Scientist: What is the target, and where does the binder sit?

Colleague: It is an N-acetyltransferase from an Anaerolineae bacterium. The binder, a nanobody, covers several strands, neighbouring loops and part of a helix. All structures and binding effects here are a prediction model's plausible guesses, not measurements.

Scientist: The target sequence is: MNFDANELEVINNTEAQRFEIHLGDDLAVLEYMNFGSNIAYTHTEVPPAYEGKGVGARLAHAALEYAKEQGLKVNPVCPYVKSYLRRHPEYESIIWGN

The starting nanobody is: DVQLVESGGGLVQAGGSLRVSCAASGRTSGIYEMGWFRQAPGKEREFVAAIIWSSGRTYYADSVKGRFTISRDSAKNTVYLQMNSLKPEDTAVYYCAAIVPIYEDDDDPSFSDLYWGQGTQVTVSS

Folding the sequences together gives this model.
Amino acid sequence: MNFDANELEVINNTEAQRFEIHLGDDLAVLEYMNFGSNIAYTHTEVPPAYEGKGVGARLAHAALEYAKEQGLKVNPVCPYVKSYLRRHPEYESIIWGN
Amino acid sequence: DVQLVESGGGLVQAGGSLRVSCAASGRTSGIYEMGWFRQAPGKEREFVAAIIWSSGRTYYADSVKGRFTISRDSAKNTVYLQMNSLKPEDTAVYYCAAIVPIYEDDDDPSFSDLYWGQGTQVTVSS
Repeated sequence: MNFDANELEVINNTEAQRFEIHLGDDLAVLEYMNFGSNIAYTHTEVPPAYEGKGVGARLAHAALEYAKEQGLKVNPVCPYVKSYLRRHPEYESIIWGN
Repeated sequence: DVQLVESGGGLVQAGGSLRVSCAASGRTSGIYEMGWFRQAPGKEREFVAAIIWSSGRTYYADSVKGRFTISRDSAKNTVYLQMNSLKPEDTAVYYCAAIVPIYEDDDDPSFSDLYWGQGTQVTVSS
């Protein structure tokens, strides 16, 4: 057990419109679409070998902090991000429609 | 659930105009936003235009500003994209998108679902 999600680099791949974590030859992603003044987080996928190790949470955290930094409201379309937001009420002010 | 049906795609010469429309049906009360995305072969799907349903406020990608106009008919739950001064690089499948919130409980945050149409092909010939 030498995996530490806190050491993972999250890359914003603006060409592919997704946040990425490179896990060797595998890739964890959180996909987005920008609707002008708001950003929709549409899909989260973590390779099965890395499930339950905090990779998805690190992606969600990076995505929500990015929206805060850019002044964007968030549409949490993806079920993972919806669940993350229910557990993290500190982001309530940036949820689109509030 | 919500169904989105695009229409109006086709073949048009460069410099020409085309209007595509998207009718929403099903559980459409409370639509937050509708918009258009496009995808050319071998490229990522990209934002084109959006309209916020309650206010009518519009947003455009830089590549289409001044040429494309998004509008709505709220009585028909329909969004339109008027495309003028078309260029060959506008060739793509155009997808309608809708963001529809879930407000069944007052305790729920304003979470939403994203719906897509099947797309309509726009081809701009030189």

Numbering is sequential along each chain, not by an antibody scheme. The binder's A97, in CDR3, rests against target F35. Any binding penalty from A97N?

Colleague: Yes, a large predicted penalty, and no reliable binding pose emerges. The larger, polar asparagine probably fits poorly against that ring.

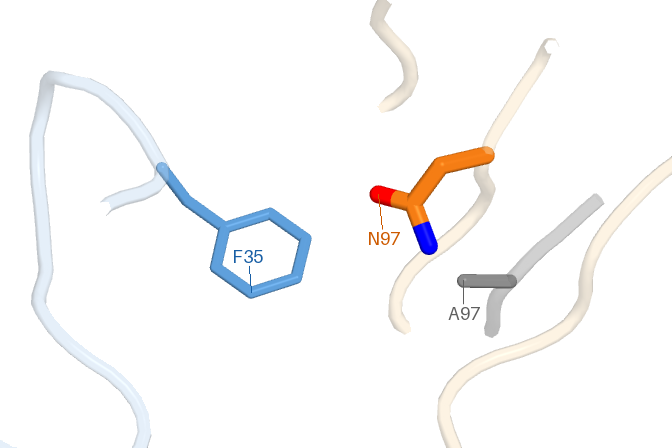
A97N beside target F35, with the old side chain gray, the new one orange and target residues blue. Each close-up shows one of several predicted models, with close polar atoms joined by dashes; the text goes by what most predictions agree on, which may be fewer bonds.

Scientist: Y59 in CDR2 lies against target S37. Does Y59N improve affinity?

Colleague: Yes, predicted affinity improves, making this design the baseline. N59 meets target G36, and its smaller side chain may fit this loop better.

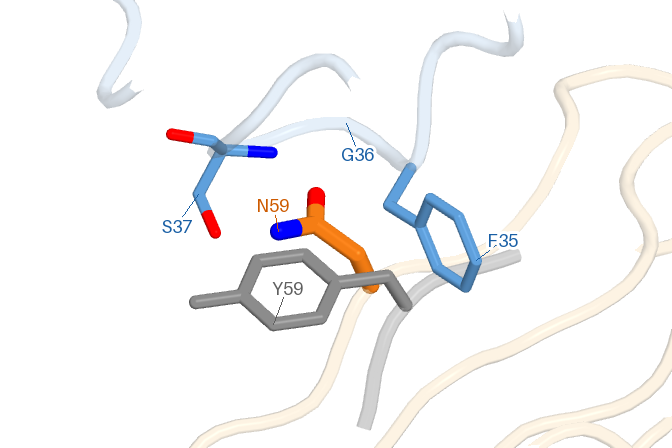
Y59N with target F35, G36 and S37.

Scientist: In CDR3, P109 has no stable contact, S110 grazes target I95, and F111 nestles among target P76, K82, L85 and R86. Are P109N, S110G and F111Y favourable together?

Colleague: No, they are predicted to be unfavourable. N109 stays free, G110 brushes target I95 and W96, and Y111 loses target L85. That loss may matter, but this design cannot separate the swaps.

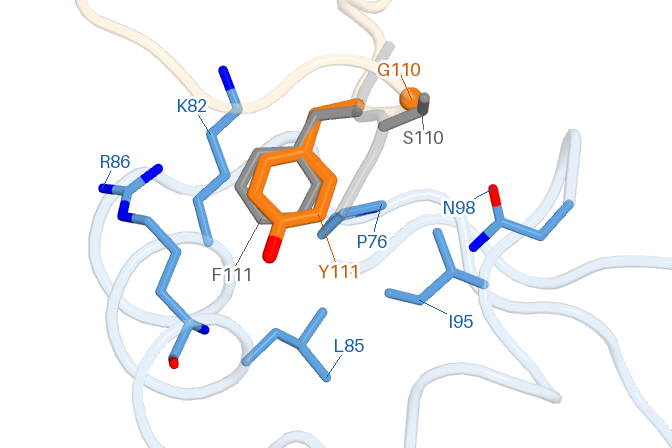
F111Y and S110G with target P76, K82, L85, R86 and I95.

Scientist: E104 in CDR3 only skims target R86. Any penalty from E104Y?

Colleague: None predicted, and no bonus either, so E104 stays. Tyrosine finds no lasting contact, suggesting a peripheral position.

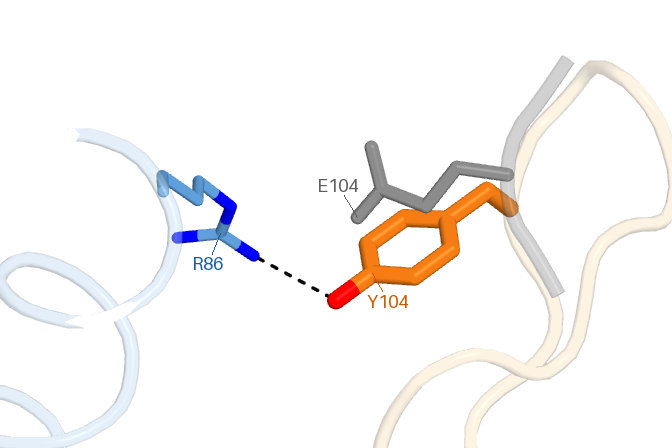
E104Y with target R86.

Scientist: Y32 in CDR1 contacts target W96 and G97, while I99 in CDR3 contacts target F35 and W96. Do Y32F and I99L, plus P109N at the free proline, improve affinity?

Colleague: No, modelled affinity is about steady, and the baseline stands. F32 keeps target W96, L99 meets target F35 and N75, and N109 grazes target E92 and I95. The conservative swaps probably preserve comparable packing.

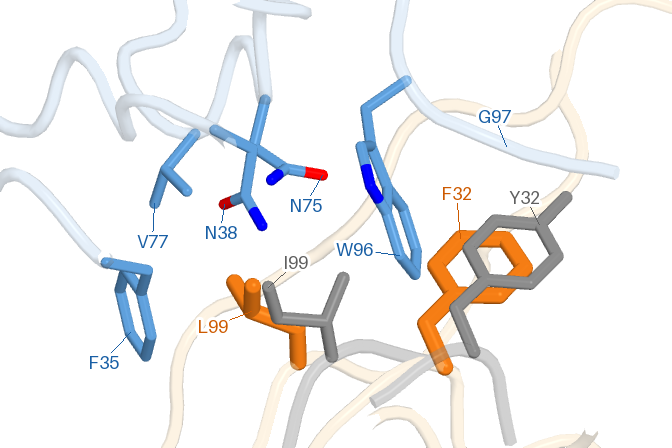
I99L and Y32F with target F35, N75, W96 and G97.

Scientist: Is F111Y alone favourable, where the binder's ring meets target P76 and the helix?

Colleague: No, predicted binding weakens. Tyrosine keeps target P76, K82 and R86 but again loses L85. Its hydroxyl seems ill suited to this hydrophobic spot.

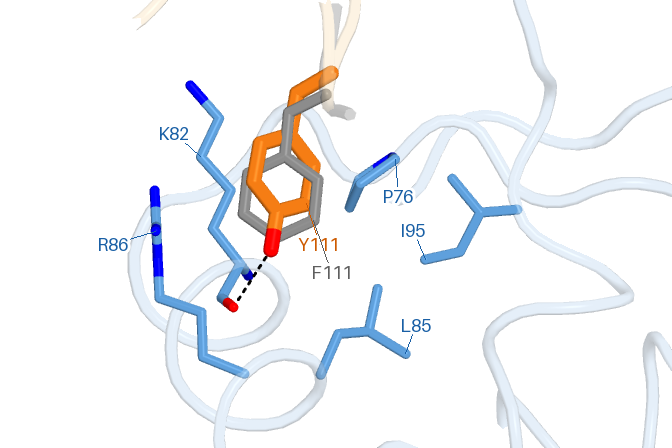
F111Y with target P76, K82, L85 and R86.

Scientist: E33 in CDR1 hydrogen-bonds to target N38 and leans on target W96. Any penalty from E33Y?

Colleague: Yes, a heavy one is predicted, leaving the nanobody's placement uncertain. A bulky ring probably cannot reproduce the carboxylate's bonding geometry.

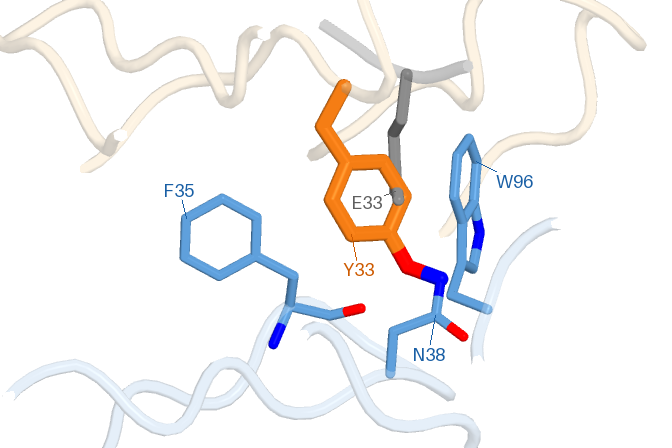
E33Y with target F35, N38 and W96.

Scientist: Does I99L alone improve affinity, given that isoleucine touches target F35 and W96?

Colleague: No, expected affinity hardly moves, so the baseline stays. Leucine keeps target F35 and trades W96 for N75, apparently an even exchange.

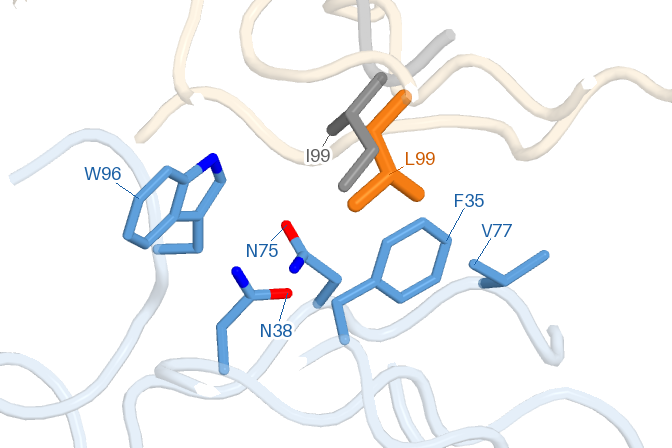
I99L with target F35, N75 and W96.

Scientist: Is combining Y32F, I99L and S110G favourable? The old residues touch target W96 and G97, F35 and W96, and faintly I95, respectively.

Colleague: Yes, the prediction is favourable, and all three enter the baseline. F32 keeps target W96, L99 meets target F35 and N75, and G110 brushes target N75, P76, I95 and W96. Binder S112 gains backbone hydrogen bonds with target P76 and K82 while losing its bond to N75, and binder A97 leaves target F35. Glycine's flexibility may let the loop settle differently, though no design isolates S110G.

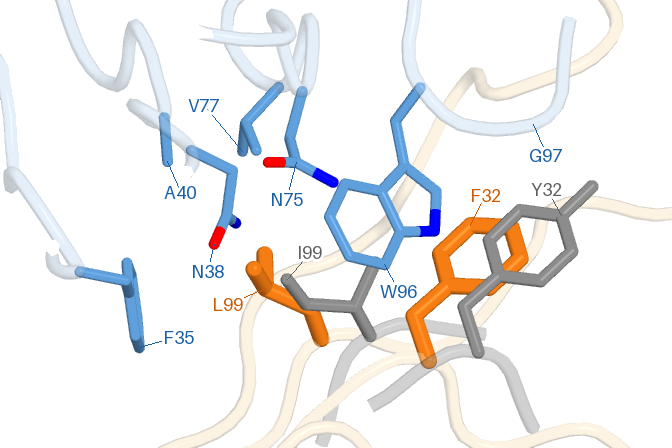
I99L and Y32F with target F35, N75, W96 and G97.

Scientist: Any penalty from S112R, at the CDR3 serine now bonded to target P76 and K82?

Colleague: Yes, a large computed penalty. Arginine loses both bonds, instead lying against target W96 and bonding to its backbone. It is probably too long for serine's niche.

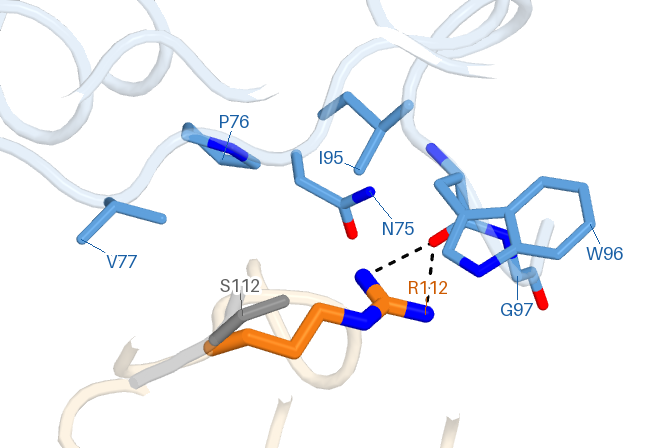
S112R with target N75, P76 and W96.

Scientist: Binder N59 touches target G36 and hydrogen-bonds to S37. Does reverting with N59Y improve affinity?

Colleague: No, predicted affinity drops sharply. Tyrosine rests on target S37 without the hydrogen bond, and binder S112 loses its backbone bonds. The ring may shift how the whole nanobody sits.

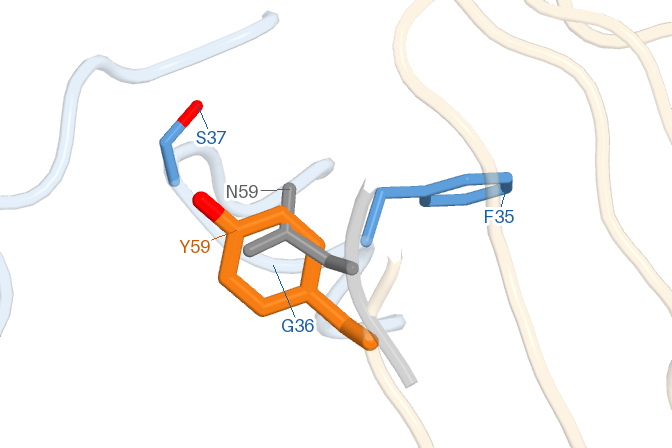
N59Y with target F35, G36 and S37.

Scientist: In CDR2, I52 contacts target W96 and R57 grazes target S37, while CDR3's L99 contacts target F35 and N75. Are I52M, R57K and L99I favourable together?

Colleague: No, they are strongly unfavourable in the prediction. M52 and I99 keep those partners, K57 loses touch, and binder A97 and L114 gain target F35. Binder S112 loses its backbone bonds, which may outweigh that packing, but no single swap can be blamed.

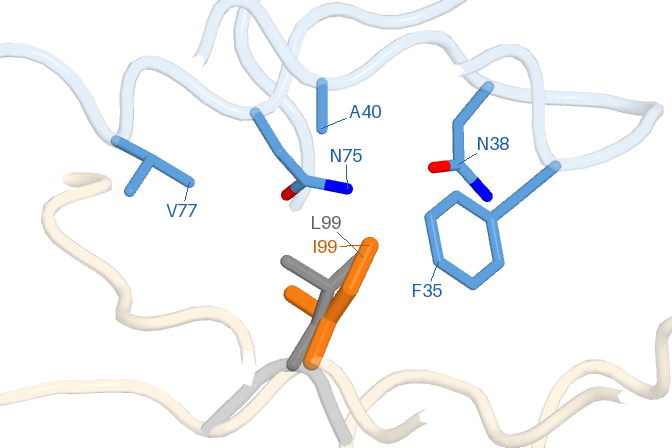
L99I with target F35, N75 and V77.

Scientist: Any penalty from L99N, replacing that leucine against target F35 and N75?

Colleague: Yes, a steep one is predicted. Asparagine bonds to target N75 and touches W96 but leaves F35. Despite new packing elsewhere, binder I52 loses target W96, and binder S112 loses its backbone bonds. A hydrophobic side chain seems better suited here.

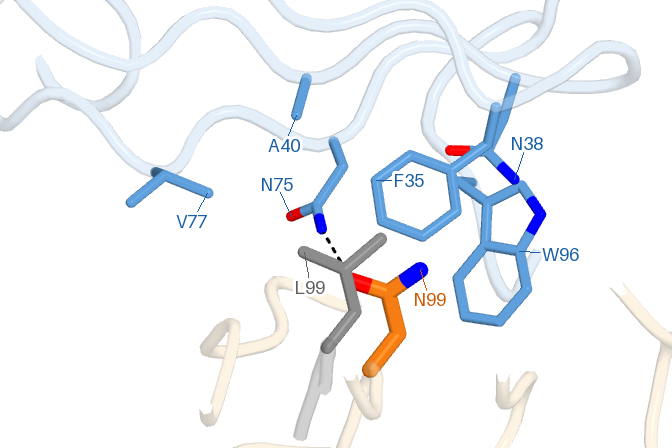
L99N with target F35, N75 and W96.

Scientist: I102 in CDR3 only just reaches target K82. Does I102T improve affinity?

Colleague: Yes, predicted affinity improves greatly, and this becomes the baseline. Threonine hydrogen-bonds to target K82, binder Y103 bonds to target R86, and binder S112 regains target N75. A hydroxyl likely suits the lysine's charged tip better than a hydrocarbon does.

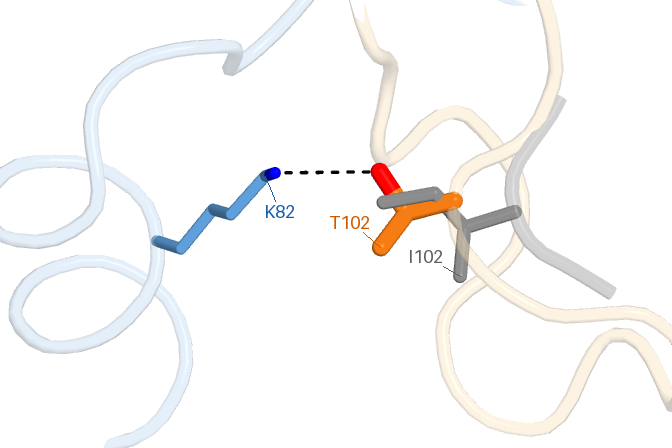
I102T with target K82.

Scientist: Binder S112 now bonds to target N75, P76 and K82. Is S112K favourable?

Colleague: No, modelled binding is far weaker. Lysine trades those bonds for one to the backbone of target W96, and a new salt bridge between binder D105 and target R86 does not compensate. As with arginine, length or positive charge may dislodge the loop.

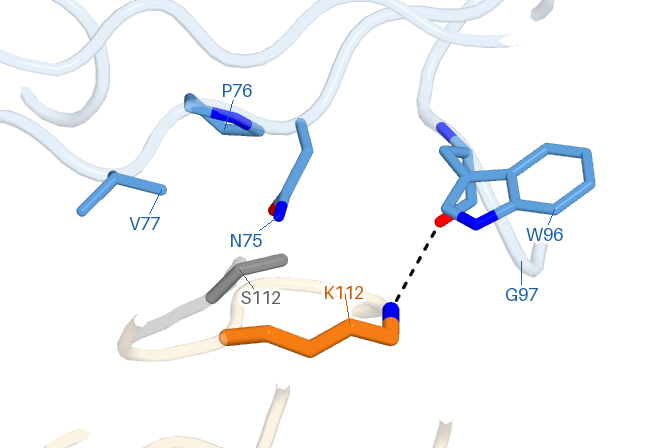
S112K with target N75, P76 and W96.

Scientist: Any penalty from G110V, F111Q and S112D together? They replace the glycine skimming the target, the ring against its helix and that bonded serine.

Colleague: Yes, a severe predicted penalty, with no dependable pose. Reduced flexibility, lost aromatic packing and added charge could each contribute.

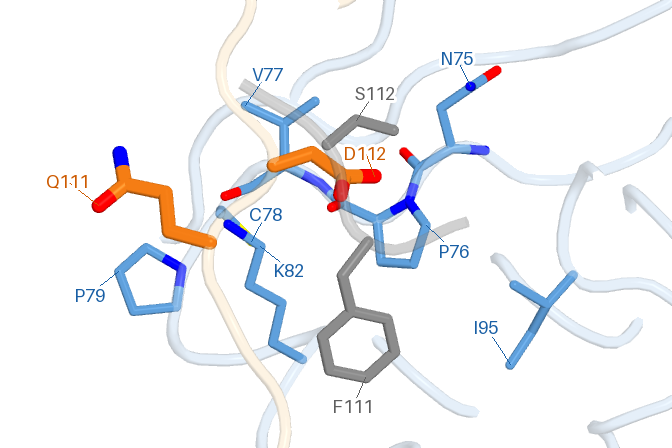
F111Q and S112D laid onto the earlier design's pose, with target N75, P76, V77 and K82.

Scientist: F32 in CDR1 lies against target W96. Does F32D improve affinity?

Colleague: No, computed affinity falls steeply. Aspartate still touches target W96 and even hydrogen-bonds to it, but binder Y103 and S112 lose their bonds to target R86 and N75. Tryptophan probably prefers an aromatic neighbour, though the local contacts do not explain those CDR3 losses.

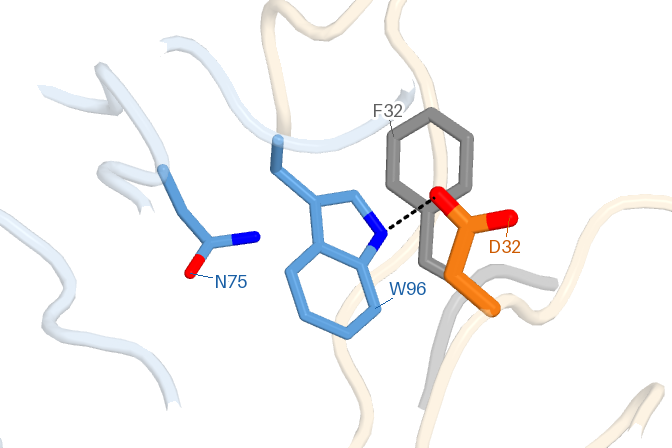
F32D with target N75 and W96.

Scientist: Which design is best overall?

Colleague: The one carrying Y32F, Y59N, I99L, I102T and S110G, predicted to bind far better than the start, with a confidently modelled interface.

Its sequence is: DVQLVESGGGLVQAGGSLRVSCAASGRTSGIFEMGWFRQAPGKEREFVAAIIWSSGRTNYADSVKGRFTISRDSAKNTVYLQMNSLKPEDTAVYYCAALVPTYEDDDDPGFSDLYWGQGTQVTVSS

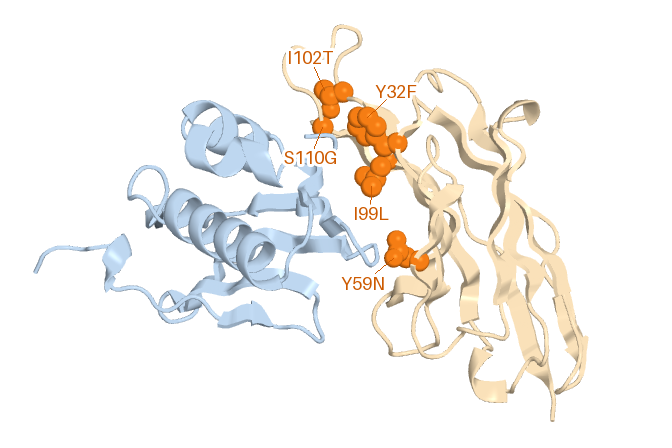
The final complex, with the target pale blue, the binder pale orange and side chains that differ from the start as orange spheres.

Scientist: What does this target want from a binder?

Colleague: The predictions favour hydrophobic cover for its aromatic residues. Binder F37, F47, a small A97 and L99 surround target F35, while an aromatic residue at 32 joins I52 against target W96. Phenylalanine at binder position 111 fits against target P76 and the helix around L85.

They also favour well-fitted polar partners: binder E33 for target N38, N59 for target S37, T102 for target K82, and a small S112, following G110 and F111, for target N75, P76 and K82. Binder Y103 hydrogen-bonds to target R86, and binder D108 and D113 form salt bridges with target R86 and K82.

They argue against asparagine at binder positions 97 or 99, tyrosine at 33, 59 or 111, aspartate at 32, and long positive side chains at 112. A new hydrogen bond seems to help only when the surrounding interface stays intact.